Designing a binder for an XRE family transcriptional regulator from Hymenobacter

Target, an XRE family transcriptional regulator from Hymenobacter: MLTAPATPLPAYDQAQVDKRFLVELDRLLQAGAFTSYREWGLTLGVNPNYVAAIAAGRYHCNLKLLYDTVRHFPGCDFNYVVFGSAIYARPEPKEAPKRALGRRTKAPIST
Starting binder, a 65-residue minibinder: VSIRELIEELGREFEGPEEVKEILRRLLRFIRTEQFMRYFIELIRRDKWFRKSFRELVREWRRRR

Computed backbone of the complex, before any changes:
Amino acid sequence: MLTAPATPLPAYDQAQVDKRFLVELDRLLQAGAFTSYREWGLTLGVNPNYVAAIAAGRYHCNLKLLYDTVRHFPGCDFNYVVFGSAIYARPEPKEAPKRALGRRTKAPIST
Amino acid sequence: VSIRELIEELGREFEGPEEVKEILRRLLRFIRTEQFMRYFIELIRRDKWFRKSFRELVREWRRRR
Repeated sequence: MLTAPATPLPAYDQAQVDKRFLVELDRLLQAGAFTSYREWGLTLGVNPNYVAAIAAGRYHCNLKLLYDTVRHFPGCDFNYVVFGSAIYARPEPKEAPKRALGRRTKAPIST
Repeated sequence: VSIRELIEELGREFEGPEEVKEILRRLLRFIRTEQFMRYFIELIRRDKWFRKSFRELVREWRRRR
């Protein structure tokens, strides 16, 4: 869909941007652009736990994170992350990739 | 209104207009069409969270320089 809406801009959907960002990181990981989310984090100088935090909804993919990711890993598709189905005929992700969720990496739960 | 004019207008809305314009130009280079460049700029103007996200990037850019 290359035709921009002649109508008002659609509302920005941060949750969809977050999911698309995680889809791109998972794709890059599977393609071997980086070997782990730890490597991604070290390359950017950010805590790799941001991946799990975004997947859980505790943090959001902001422009700094996206910009730095695209700069270091040009395979990351800036247009897909920001615009999604507005620019691509591609299904919107319903869930974060399972690798991004992390498995019981949280501090022990106080009960 | 041209992309160049939109960049100038947005720069005037922030502190540090030259850094704002520089970062915006860098971000826009990733975007496939002028149509979506306009949409991106409107997101910065209209969406509270996206505008905050952009402002944070500009501040970080200035700190690193």

Every structure here is modelled, and every change in binding is a structure prediction model's judgment of the interface in that variant, not a measurement, so whether any of these designs really binds is unknown.

1. Tell me if F30->Y/Q35->R/S53->Q compromises binding.
Result: It doesn't; the prediction is that the three together strengthen it, and all three carry forward into the new parent. F30 sits on the binder's helix 2 against the target's Y67, V70 and F78, and Y30 keeps that packing. On helix 4, S53 bonds through its side chain to the backbone of the target's L63. Q53 keeps that bond, adds one to Q14 and also packs on N62. Position 35, on helix 3, has no lasting target contact before or after. The longer, polar glutamine probably suits this polar patch, but the mutations came together, so none can claim the gain alone.

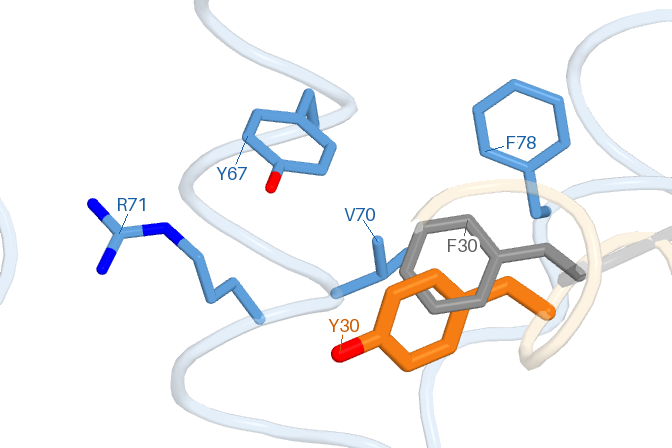
F30->Y, with the old side chain in gray, the new one in orange and the target's Y67, V70, R71 and F78 in blue. Here and below, any dashes link polar atoms that lie close in one sampled model; the text counts only contacts that most of the models share.

2. In which direction does W49->L push binding?
Result: Nowhere; predicted binding stays about level, and the parent is unchanged. W49, on helix 4, packs on the target's Y12 and Q14 and hydrogen-bonds to Q14. L49 keeps only the contact with Y12. Nearby, the binder's D47 picks up a side-chain bond to the backbone of Y12, which may offset what the tryptophan gave up.

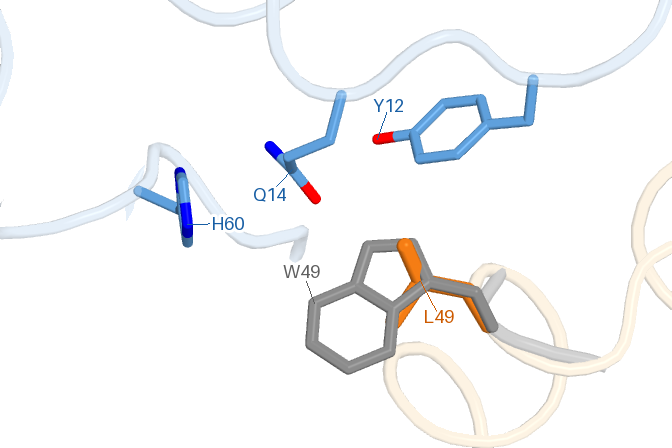
W49->L beside the target's Y12, Q14 and H60.

3. Assess whether L6->H damages binding to the target.
Result: It doesn't; predicted binding is stable, and the parent stays as it was. L6 is on helix 1 and makes no lasting contact with the target, and H6 makes none either. A greasy side chain has become a polar one, but at a position that takes no direct part in the interface, which is probably why so little changes.

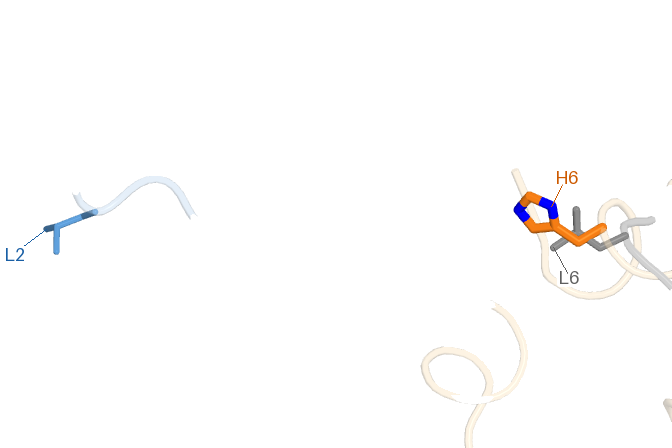
L6->H, with the target's L2 drawn.

4. Would L27->Y/Y30->R/Q53->N help or hurt the interaction with the target?
Result: Hurt, and by a large margin in the prediction; the parent stands. In the parent, L27 and Y30 on helix 2 both pack on the target's Y67 and F78, with Y30 also reaching V70, while Q53 on helix 4 bonds to Q14 and to the backbone of L63. The model can't place the triple mutant against the target with any confidence, so there are no new contacts to read. Putting a charged arginine where an aromatic ring met greasy residues is a plausible part of the trouble, but the trial can't separate the three.

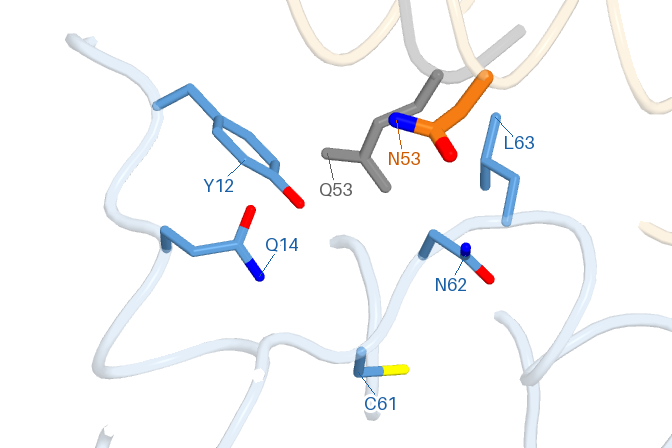
Q53->N near the target's Y12, Q14, C61, N62 and L63.

5. What's L6->W/L27->Y/L43->M likely to do to binding?
Result: Likely diminish it, and the predicted loss is large; the parent is kept. L6 touches nothing on the target. L27 packs on Y67 and F78, and L43, on helix 3, packs on L9, Y12 and F83. Once again the modelled complex is too uncertain to show what the new side chains do. L27->Y also featured in the previous trial, which makes it a suspect, though both trials changed other residues too.

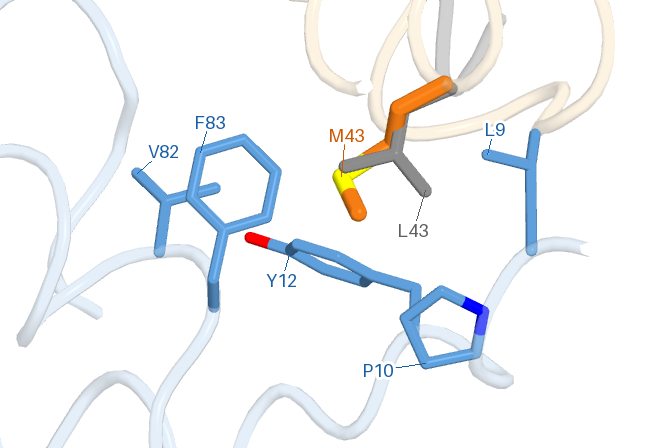
L43->M near the target's L9, P10, Y12, V82 and F83.

6. Hypothetically, would L27->E make this binder worse at binding the target or better?
Result: Worse, with a large predicted drop; the parent remains. This time position 27 changes alone. L27 packs on the target's Y67 and F78. E27 still packs on Y67 and gains a hydrogen bond to it, but loses F78, although the neighboring L28 now packs there. The likely reason is that a negative charge is costly in such a greasy spot, and one new bond doesn't repay it.

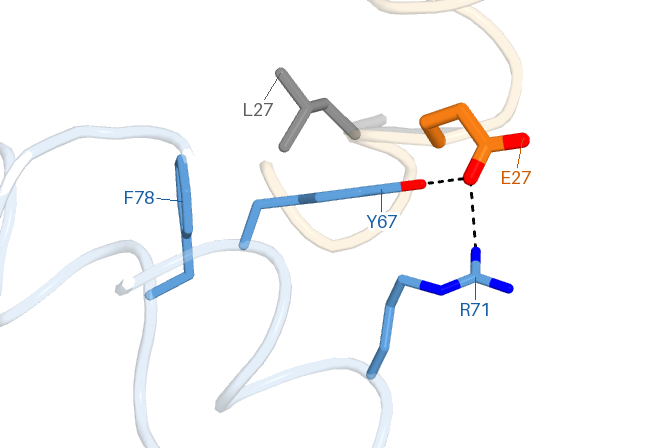
L27->E beside the target's Y67, R71 and F78.

7. Tell me if F54->M compromises binding.
Result: Yes, predicted binding is badly compromised, and the parent holds. F54, on helix 4, packs on the target's L63, and so does M54. The contacts therefore don't explain a drop of this size. What does change is the character of the side chain: a rigid aromatic ring gives way to a flexible chain, which may fill the space less well.

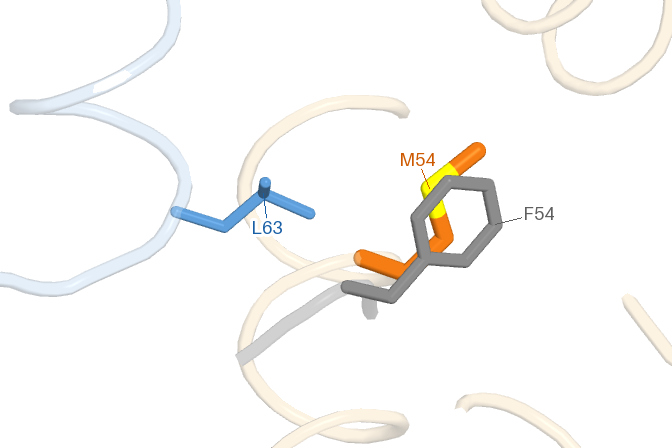
F54->M against the target's L63.

8. In which direction does Q53->F push binding?
Result: Downward, and far, according to the prediction; the parent is retained. Q53 makes two side-chain hydrogen bonds, one to the target's Q14 and one to the backbone of L63, and packs on N62 and L63. F53 packs on Q14, N62 and L63 but can make neither bond. The extra grease apparently doesn't make up for the lost polar partners.

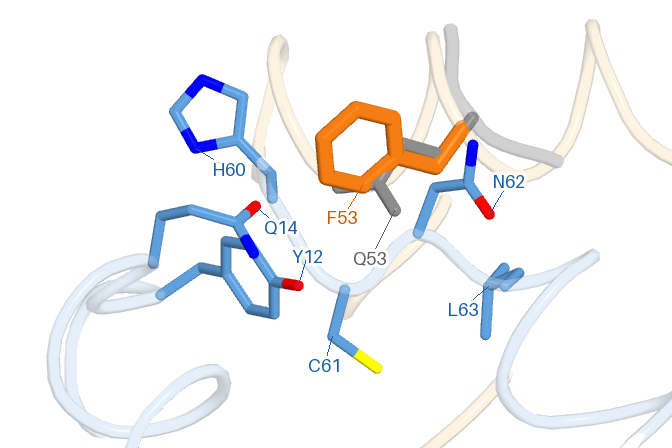
Q53->F among the target's Y12, Q14, H60, C61, N62 and L63.

9. Assess whether R26->K/F40->Y/F50->L damages binding to the target.
Result: It does; predicted binding suffers heavily, and the parent stays. R26, on helix 2, only grazes the target's Y67, as does K26. On helix 3, F40 packs on L63 and F78. Y40 gives up L63 but reaches N79, V82 and F83 and hydrogen-bonds to N79. On helix 4, F50 packs on Y12, L63 and V82, and the smaller L50 loses V82. The binder's E60 even gains a salt bridge with K64. With so many contacts gained, the list doesn't account for the fall; the aromatic ring missing at position 50 is one possible cause, not a proven one.

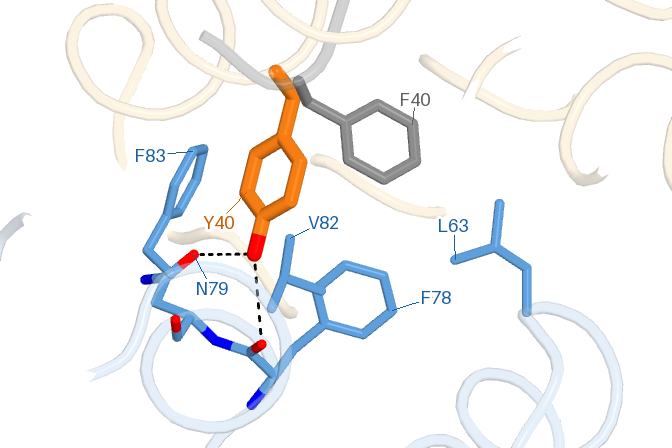
F40->Y near the target's L63, F78, N79, V82 and F83.

10. Would F54->K help or hurt the interaction with the target?
Result: Hurt, with a large predicted loss; the parent is unchanged. F54 packs on the target's L63, while K54 has no lasting contact at all, and the binder's F40 lets go of L63 too. Elsewhere I23 gains packing on Y67 and I31 on F83, which isn't enough to compensate. A charged chain is probably a poor replacement for a ring that rests on a leucine.

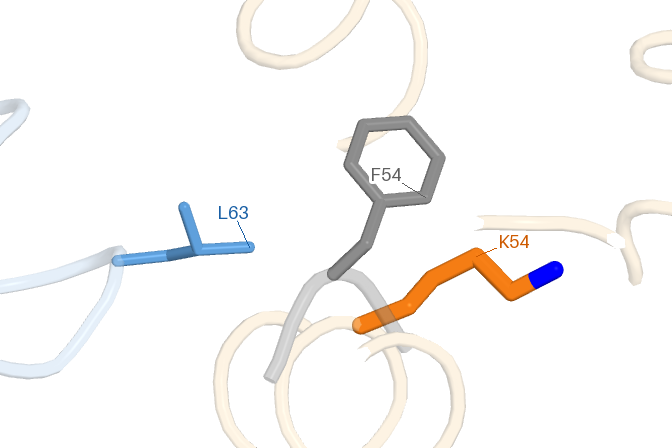
F54->K, with the target's L63 drawn.

11. What's M37->K likely to do to binding?
Result: Likely enhance it; the prediction is better than the parent, so K37 carries forward and this design becomes the new parent. Position 37 is on helix 3 and has no lasting target contact with either side chain. The shifts are elsewhere: L27 now also packs on L63, I31 packs on F83, and the backbone bond to N79 passes from I31 to Y30, while F36 loses N79 and Y39 loses I87. These mixed changes don't clearly explain the gain. A charged residue may simply suit a position that doesn't touch the target.

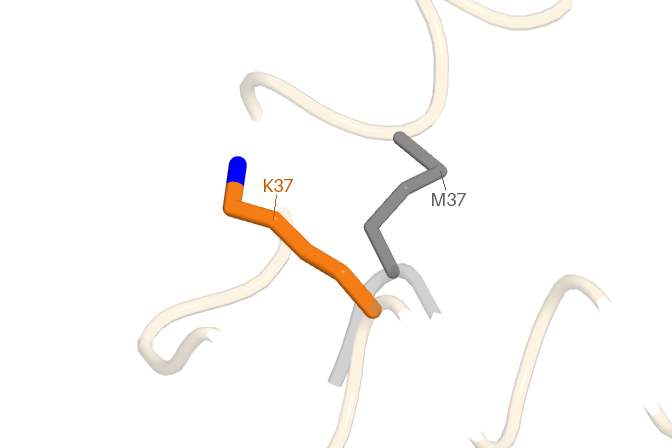
M37->K on the binder, with no target residue close enough to be drawn.

12. Hypothetically, would L57->M make this binder worse at binding the target or better?
Result: Worse, by a clear margin in the prediction; the parent stays. L57, on helix 4, packs on the target's L63, K64 and Y67, and M57 packs on the same three. The binder's R64 also moves away from the like-charged R71, which shouldn't hurt. The contacts don't explain this result.

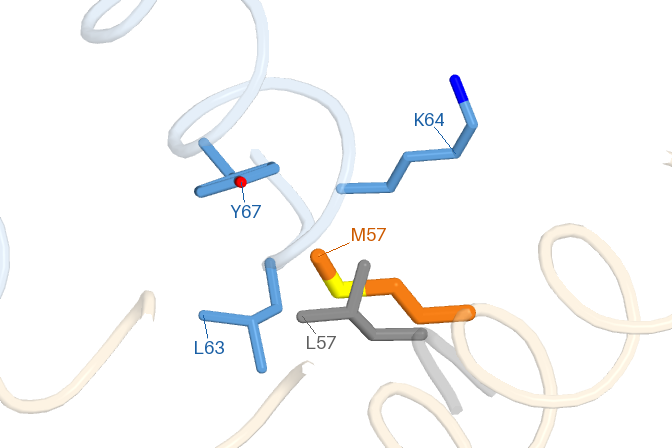
L57->M against the target's L63, K64 and Y67.

13. Tell me if F36->G compromises binding.
Result: Yes, binding is predicted to be compromised, and the parent is kept. F36, on helix 3, packs on the target's F83, A86 and I87. G36 has no side chain to offer and only brushes F83 and I87. The loss most likely reflects the greasy surface that the missing ring leaves uncovered.

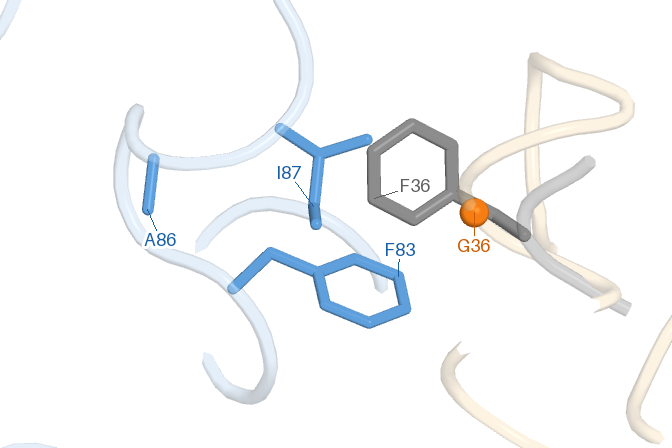
F36->G beside the target's F83, A86 and I87.

14. In which direction does R38->S/Y39->I/L43->M push binding?
Result: Downward; the prediction is worse than the parent, which remains. All three positions are on helix 3. R38 has no lasting target contact, and neither does S38. Y39 packs on the target's L9 and F83, whereas I39 packs on P10 instead. L43 and M43 both pack on Y12. The binder's R26 gains Y67 and R46 gains L9. Losing the aromatic ring at position 39 is a reasonable suspect, but the trial doesn't isolate it.

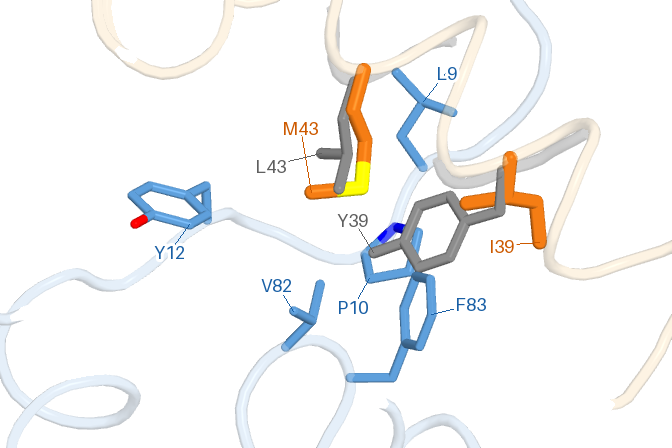
Y39->I/L43->M near the target's L9, P10, Y12, V82 and F83.

15. Assess whether L57->Q damages binding to the target.
Result: It does; predicted binding suffers a large loss, and the parent stands. L57 packs on the target's L63, K64 and Y67. Q57 bonds through its side chain to the backbone of K64 and still packs on K64, but loses L63 and Y67. A polar side chain seems to be a poor trade for a greasy one here, even with a hydrogen bond in return.

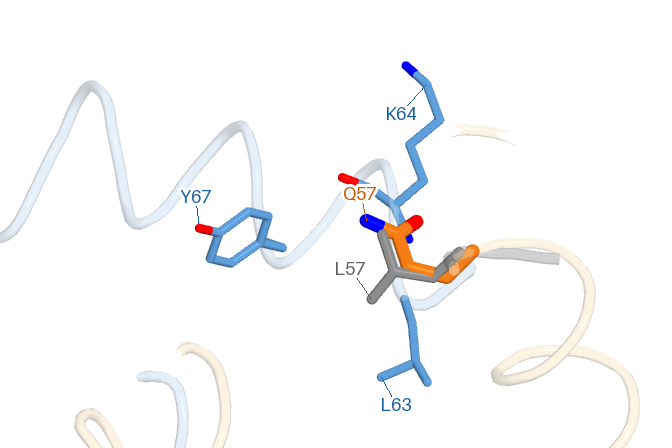
L57->Q near the target's L63, K64 and Y67.

16. Would L57->R help or hurt the interaction with the target?
Result: Hurt, again with a large predicted drop; the parent is retained. R57 keeps L57's packing on the target's L63 and K64 but loses Y67, and the binder's L27 loses L63 as well. Arginine also brings a positive charge up against the positively charged K64, which probably adds to the cost.

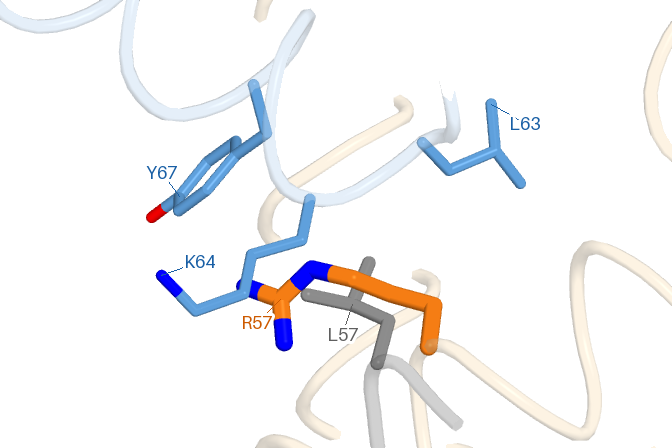
L57->R near the target's L63, K64 and Y67.

17. What's L27->Y/Y30->F/F54->Y likely to do to binding?
Result: Likely diminish it; the prediction is plainly worse, and the parent stays. Y27 keeps L27's packing on the target's L63, Y67 and F78 and adds a side-chain bond to the backbone of L63. F30 keeps every contact of Y30, including the backbone bond to N79, and Y54 still packs on L63. On contacts alone this should hold up, so they don't explain the loss. The polar hydroxyls added at 27 and 54 may carry a cost, but the three mutations can't be separated.

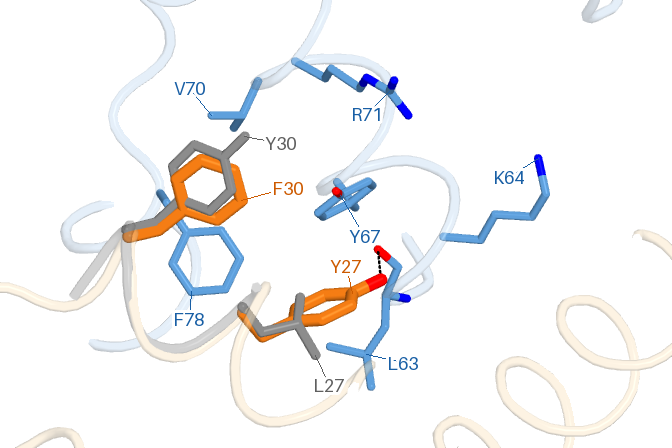
Y30->F/L27->Y near the target's L63, K64, Y67, V70, R71 and F78.

The best design overall is the parent that came out of trial 11, the starting binder with F30->Y, Q35->R, S53->Q and M37->K, and it is predicted to bind better than the start: VSIRELIEELGREFEGPEEVKEILRRLLRYIRTERFKRYFIELIRRDKWFRKQFRELVREWRRRR

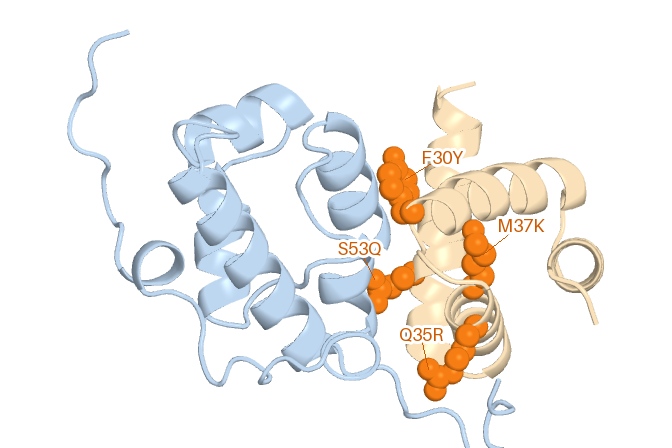
The whole final complex, with the target in pale blue, the binder in pale orange and the side chains that differ from the start as orange spheres.

What does this target want from a binder? The predictions favor a greasy, well-filled surface with a few polar contacts at its edge. Position 57 favors leucine against the target's L63, K64 and Y67: methionine, glutamine and arginine all lose ground, the last two heavily. Position 54 favors phenylalanine on L63, since methionine and lysine each cost a great deal; tyrosine was tried only in company. Position 27 favors leucine against Y67 and F78. Glutamate there fares badly by itself, and tyrosine appears only in combinations that lose.

Position 36 needs a real side chain, and phenylalanine covers F83, A86 and I87 well. Aromatic residues at 39, 40 and 50 look worth keeping, though the evidence comes from grouped mutations. At position 30, tyrosine and phenylalanine make similar contacts, and neither was tested alone.

Position 53 is the polar exception. Glutamine, which can bond to Q14 and to the backbone of L63, is favored over phenylalanine. Position 49 is more forgiving, with leucine about as good as tryptophan, and position 6 accepts histidine.

What to avoid is charge or extra polarity in the greasy center, even when it brings a new hydrogen bond, and positive charge beside K64. The binder's own R64 still sits close to K64 and R71, a possible weak spot that no trial tested. Finally, a matching contact list is no guarantee: several mutations kept their contacts and were still predicted to bind worse.